Side-chain replacements in a minibinder against a Strigamia maritima MD-2-related protein

The target is the MD-2-related lipid-recognition domain-containing protein of Strigamia maritima.

Target sequence: MASKTFSFFALAIIAVFIHSGHADLQYTDCGSKTGTLEKVDMIPPCVTEVCTLPSGQNVTIKLTFKSNEVAKSVTAVVHGLIGGLPFPFPLPNPNACQDSGLTCPLQASTEYQYHEELPILSSYPKLAVTIKYELVDENKEDIVCVEIPSQIK

Starting binder sequence: NLEEFKEQARLIIEFYYAMLEDMRKNGGASEEEIEEFKRNFREQFEEYLEEERKERERERREAAQ

All structures and binding outcomes described here are computational predictions, not measurements.

The variant p.Leu11Glu/p.Tyr16Asn/p.Phe37Ala is predicted to be strongly deleterious. In the starting binder, Leu11 of the first helix rests on target Leu127, Tyr16 grazes target Phe87, and Phe37 of the second helix meets target Phe87 and Pro88. The variant has no reliable bound pose, plausibly because it strips away nonpolar surface, so the starting sequence remains the working design.

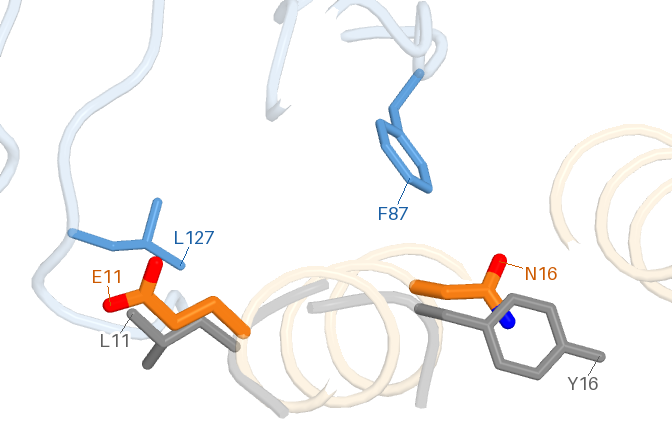
Replacements p.Leu11Glu/p.Tyr16Asn near target Phe87 and Leu127, with old side chains gray, new ones orange and target residues blue. Here and below, any dashes link polar atoms that lie close in one sampled model; the description keeps to bonds found in a majority of the models.

With p.Leu11Val/p.Phe15His/p.Phe41Met, affinity is expected to fall sharply. Binder Phe15 lies in a hydrophobic patch formed by target Ile82, Phe87, Phe89, Tyr124, Pro125 and Leu127, while Phe41 meets Phe87 from the second helix. Polar histidine may suit this patch poorly, but no credible complex emerges and the replacements cannot be separated.

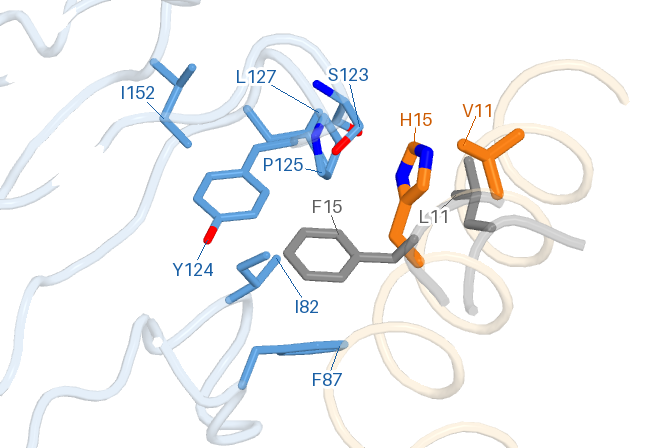
Replacements p.Leu11Val/p.Phe15His near target Ile82, Phe87, Tyr124, Pro125 and Leu127.

The replacement p.Asp22Asn is predicted to weaken binding. The amide touches target Leu121 just as the acid does. Binder Met19 gains target Pro88 and Tyr124, and binder Ile12 loses target Leu85, but these shifts do not clearly explain the decline.

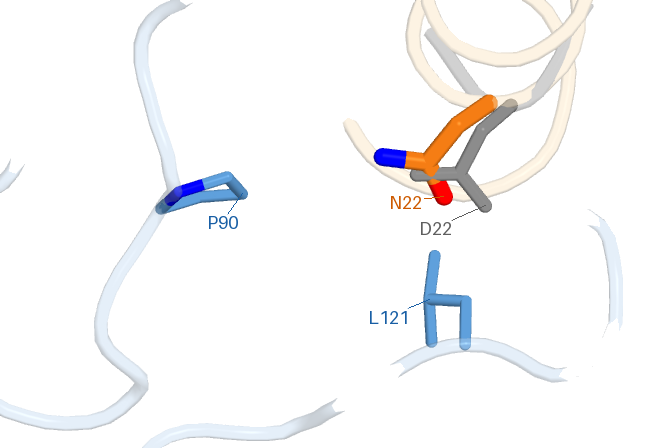
Replacement p.Asp22Asn near target Pro90 and Leu121.

For p.Gly28Leu, the prediction is a large reduction in affinity. Gly28, in the loop between the binder's helices, has no persistent target contact, and the variant cannot be placed with confidence. Losing glycine's flexibility might disturb the loop in this sequence, though the contacts offer no explanation.

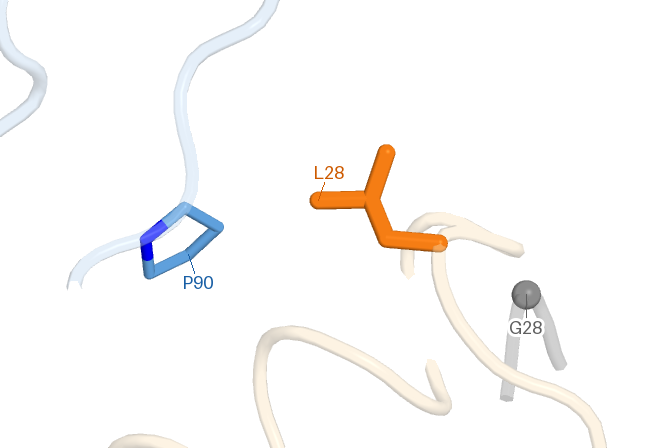
Replacement p.Gly28Leu near target Pro90.

The pair p.Phe15Met/p.Asp22Asn is predicted to be beneficial and becomes the working design. Met15 keeps the phenylalanine's partners except target Phe89, and Asn22 stays on target Leu121. Binder Ala18 now reaches target Ser123, and Met19 reaches target Pro88 and Phe89. Since Asn22 alone is unfavorable, the gain points to methionine, whose flexible nonpolar chain may let the helix settle better.

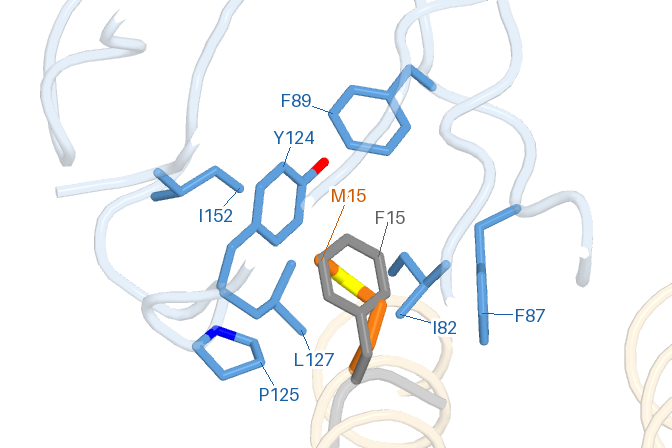
Replacement p.Phe15Met among target Ile82, Phe87, Phe89, Tyr124, Pro125 and Leu127.

The variant p.Leu11Lys/p.Phe45Tyr/p.Tyr48Ile is expected to reduce affinity greatly. In the working design, Phe45 and Tyr48 of the second helix both cover target Leu85, and Tyr48 also touches target Gly83. Altering them while placing a charge beside target Leu127 may disrupt both patches, and no dependable pose remains.

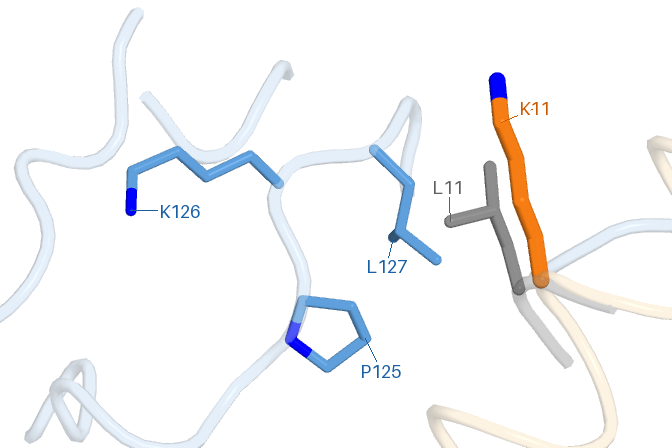
Replacement p.Leu11Lys near target Pro125, Lys126 and Leu127.

In combination, p.Glu14Asp/p.Gln44Leu is predicted to be neutral and is not retained. The shorter acid in the first helix still touches target Pro125, and leucine in the second keeps the glutamine's contacts with target Leu85 and Pro86. Both sites appear to tolerate some variation.

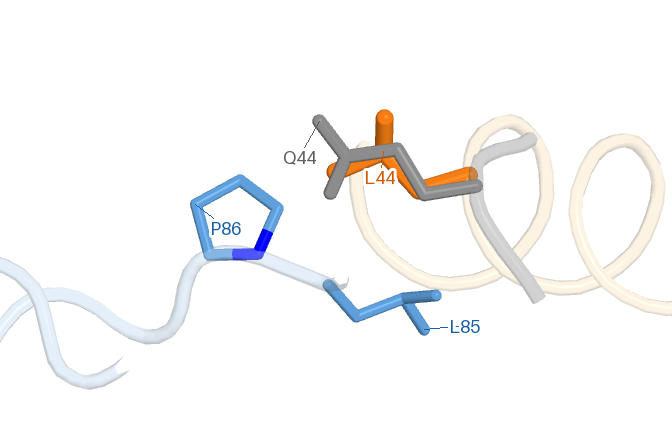
Replacement p.Gln44Leu beside target Leu85 and Pro86.

Introducing p.Ile12Phe is predicted to weaken binding severely. Ile12, in the first helix, sits against target Ile82 and Phe87. The ring keeps these and adds target Gly80 and Leu127, but the binder shifts. Its Met15 leaves target Ile82 and Phe87 while gaining Phe89, and its Met19 trades target Phe87 for Pro90. The extra bulk probably pushes the helix out of its preferred position.

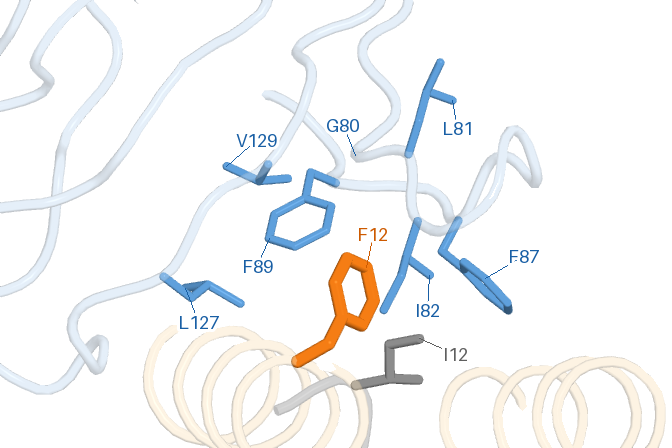
Replacement p.Ile12Phe near target Gly80, Ile82, Phe87 and Leu127.

A strongly deleterious effect is predicted for p.Leu11Lys/p.Tyr16Gln/p.Phe41Leu. The variant removes the binder ring that spans target Leu85 and Phe87, loses the light touch of Tyr16 on Phe87, and gives no trustworthy pose. Every variant replacing Leu11 has fared this way, which suggests that it matters, although it is never changed alone.

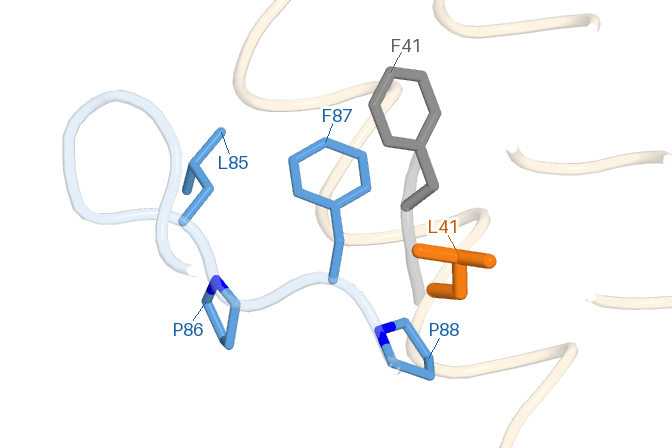
Replacement p.Phe41Leu near target Leu85, Pro86, Phe87 and Pro88.

On its own, p.Phe37Ile is expected to reduce affinity substantially. Binder Phe37 lies against target Pro88, whereas isoleucine makes no lasting target contact, and a new contact between binder Met15 and target Phe89 does not compensate. Aromatic rings stack well on proline, so hydrophobicity without the ring's reach and flat face seems insufficient.

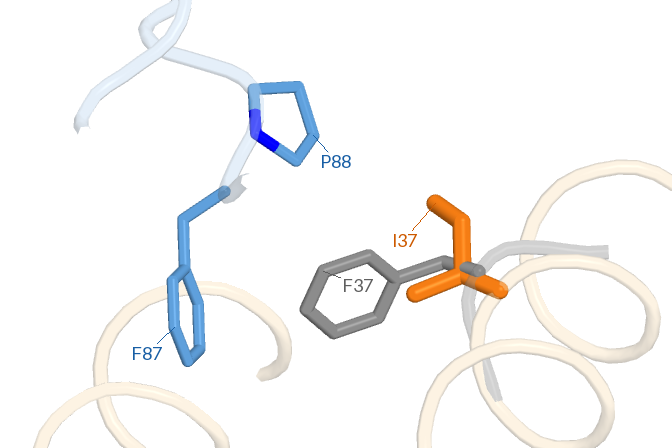
Replacement p.Phe37Ile near target Phe87 and Pro88.

The conservative p.Ile12Leu is predicted to be deleterious. Leucine keeps target Ile82 and Phe87 and adds Leu85, while target Gly83 exchanges binder Tyr48 for Gln8. The contacts show no obvious defect, but together with the phenylalanine variant, the result suggests a preference for isoleucine's compact, β-branched shape.

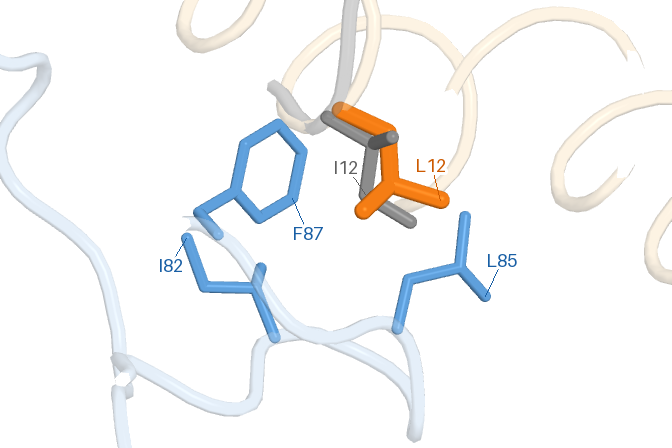
Replacement p.Ile12Leu beside target Ile82, Leu85 and Phe87.

Binding is predicted to be much weaker with p.Phe41Tyr/p.Tyr48Glu. Both binder residues normally cover target Leu85, with Phe41 also on Phe87, and the variant lacks a convincing pose. A hydroxyl and a carboxylate would both be costly to bury against these nonpolar residues, so either could be responsible.

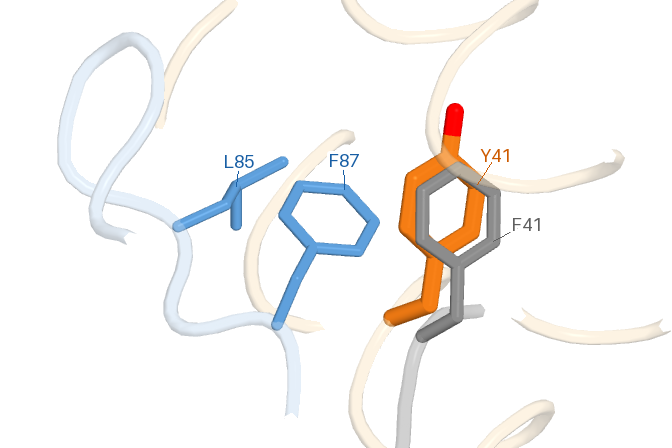
Replacement p.Phe41Tyr beside target Leu85 and Phe87.

The replacement p.Met19Thr is expected to enhance affinity and joins the working design. Met19, in the first helix, touches target Phe87, Pro88, Phe89 and Tyr124, whereas threonine keeps only Pro88. Binder Met15 gains target Phe89, although Ile12 loses target Phe87 and Tyr48 loses target Gly83. The smaller residue may relieve crowding around Met15, improving the fit despite a sparser set of contacts.

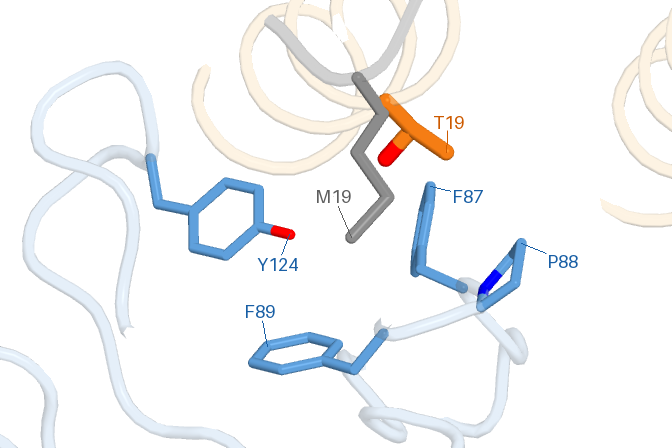
Replacement p.Met19Thr near target Phe87, Pro88, Phe89 and Tyr124.

Together, p.Gly28Leu/p.Ala29Ser/p.Glu52Lys are predicted to strengthen binding, and all are carried forward. In the binder's previously unengaged loop, Leu28 now rests on target Pro90 and Ser29 brushes it, while position 52 in the second helix still has no stable target contact. Binder Met23 takes over target Pro88 from Thr19. Leucine on proline plausibly extends the nonpolar interface, but the same replacement is strongly unfavorable in the starting design. Its effect therefore seems to depend on the accompanying or earlier changes.

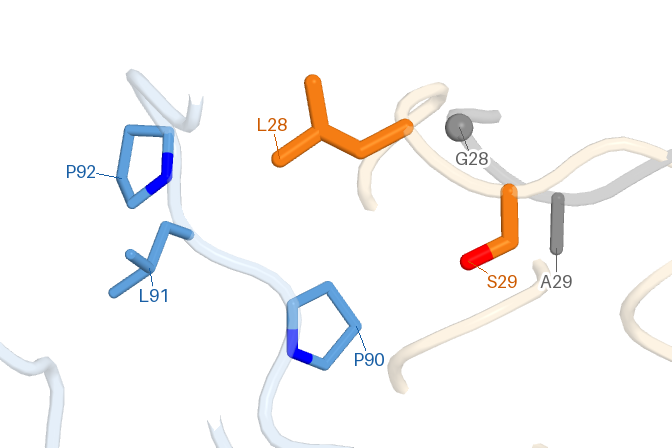
Replacements p.Gly28Leu/p.Ala29Ser near target Pro90, Leu91 and Pro92.

The variant p.Asn22Tyr/p.Met23Val is predicted to be markedly deleterious. In the working design, Asn22 touches target Leu121 and forms a hydrogen bond with target Tyr124. Tyrosine keeps Leu121 and reaches target Pro90 but loses that bond. The shorter Val23 gives up target Pro88, which binder Thr19 regains, and only skims Pro90. Either loss could account for the decline.

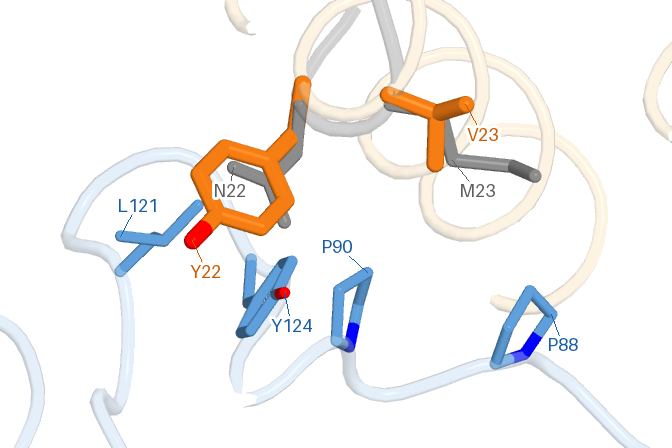
Replacements p.Asn22Tyr/p.Met23Val near target Pro88, Pro90, Leu121 and Tyr124.

No appreciable change in affinity is expected from p.Lys6Phe/p.Glu50Lys/p.Glu51Arg, which is not adopted. None of the original residues engages the target steadily, and of the new ones only Arg51 does, through a hydrogen bond from the second helix to the backbone of target Gly83. Such a peripheral bond may offer little over hydrogen bonding to water.

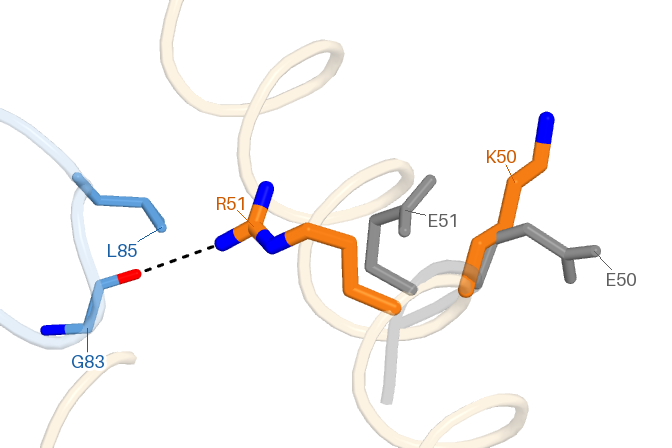
Replacements p.Glu50Lys/p.Glu51Arg with target Gly83 and Leu85.

The pair p.Asn1Gly/p.Glu57Leu is predicted to be neutral, leaving the working design unchanged. Neither the binder's amino terminus nor this site late in the second helix has a sustained target contact before or after, which probably explains the indifference.

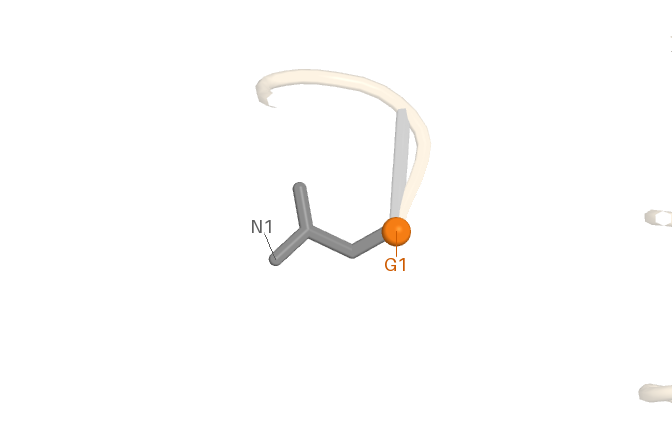
Replacement p.Asn1Gly, with no target residue close enough to be drawn.

The best design overall carries p.Phe15Met/p.Met19Thr/p.Asp22Asn/p.Gly28Leu/p.Ala29Ser/p.Glu52Lys. It is predicted to bind far more strongly than the starting design, with a confidently modelled interface.

Final binder sequence: NLEEFKEQARLIIEMYYATLENMRKNGLSSEEEIEEFKRNFREQFEEYLEEKRKERERERREAAQ

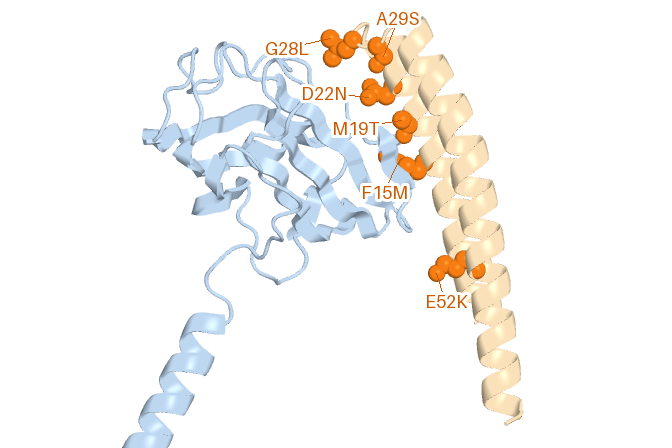
The final complex, with the target pale blue, the binder pale orange and side chains that differ from the start as orange spheres.

The predictions favor a largely nonpolar binder face fitted to target Ile82, the stretch from Leu85 to Pro90, and the loop from Leu121 to Leu127. On the binder's first helix, they favor isoleucine at 12 against target Ile82, flexible methionine at 15 in the patch around target Phe87, Phe89 and Tyr124, and the smaller threonine at 19. On the second, they favor an aromatic ring at 37 over target Phe87 and Pro88. Evidence from combined replacements also supports keeping binder Leu11 on target Leu127, and binder Phe41, Phe45 and Tyr48 around target Leu85.

Binder Asn22, hydrogen-bonded to target Tyr124, and Leu28, on target Pro90, suit the final context, with Met23 covering target Pro88, but neither replacement is favorable alone in the starting sequence. The predictions argue against enlarging or reshaping position 12, removing the ring at 37, and putting charged or polar groups against target Leu85 or Leu127. The changes tried at the margins of the interface bring no predicted benefit on their own, and added contacts are a poor guide to predicted affinity unless the central packing is preserved.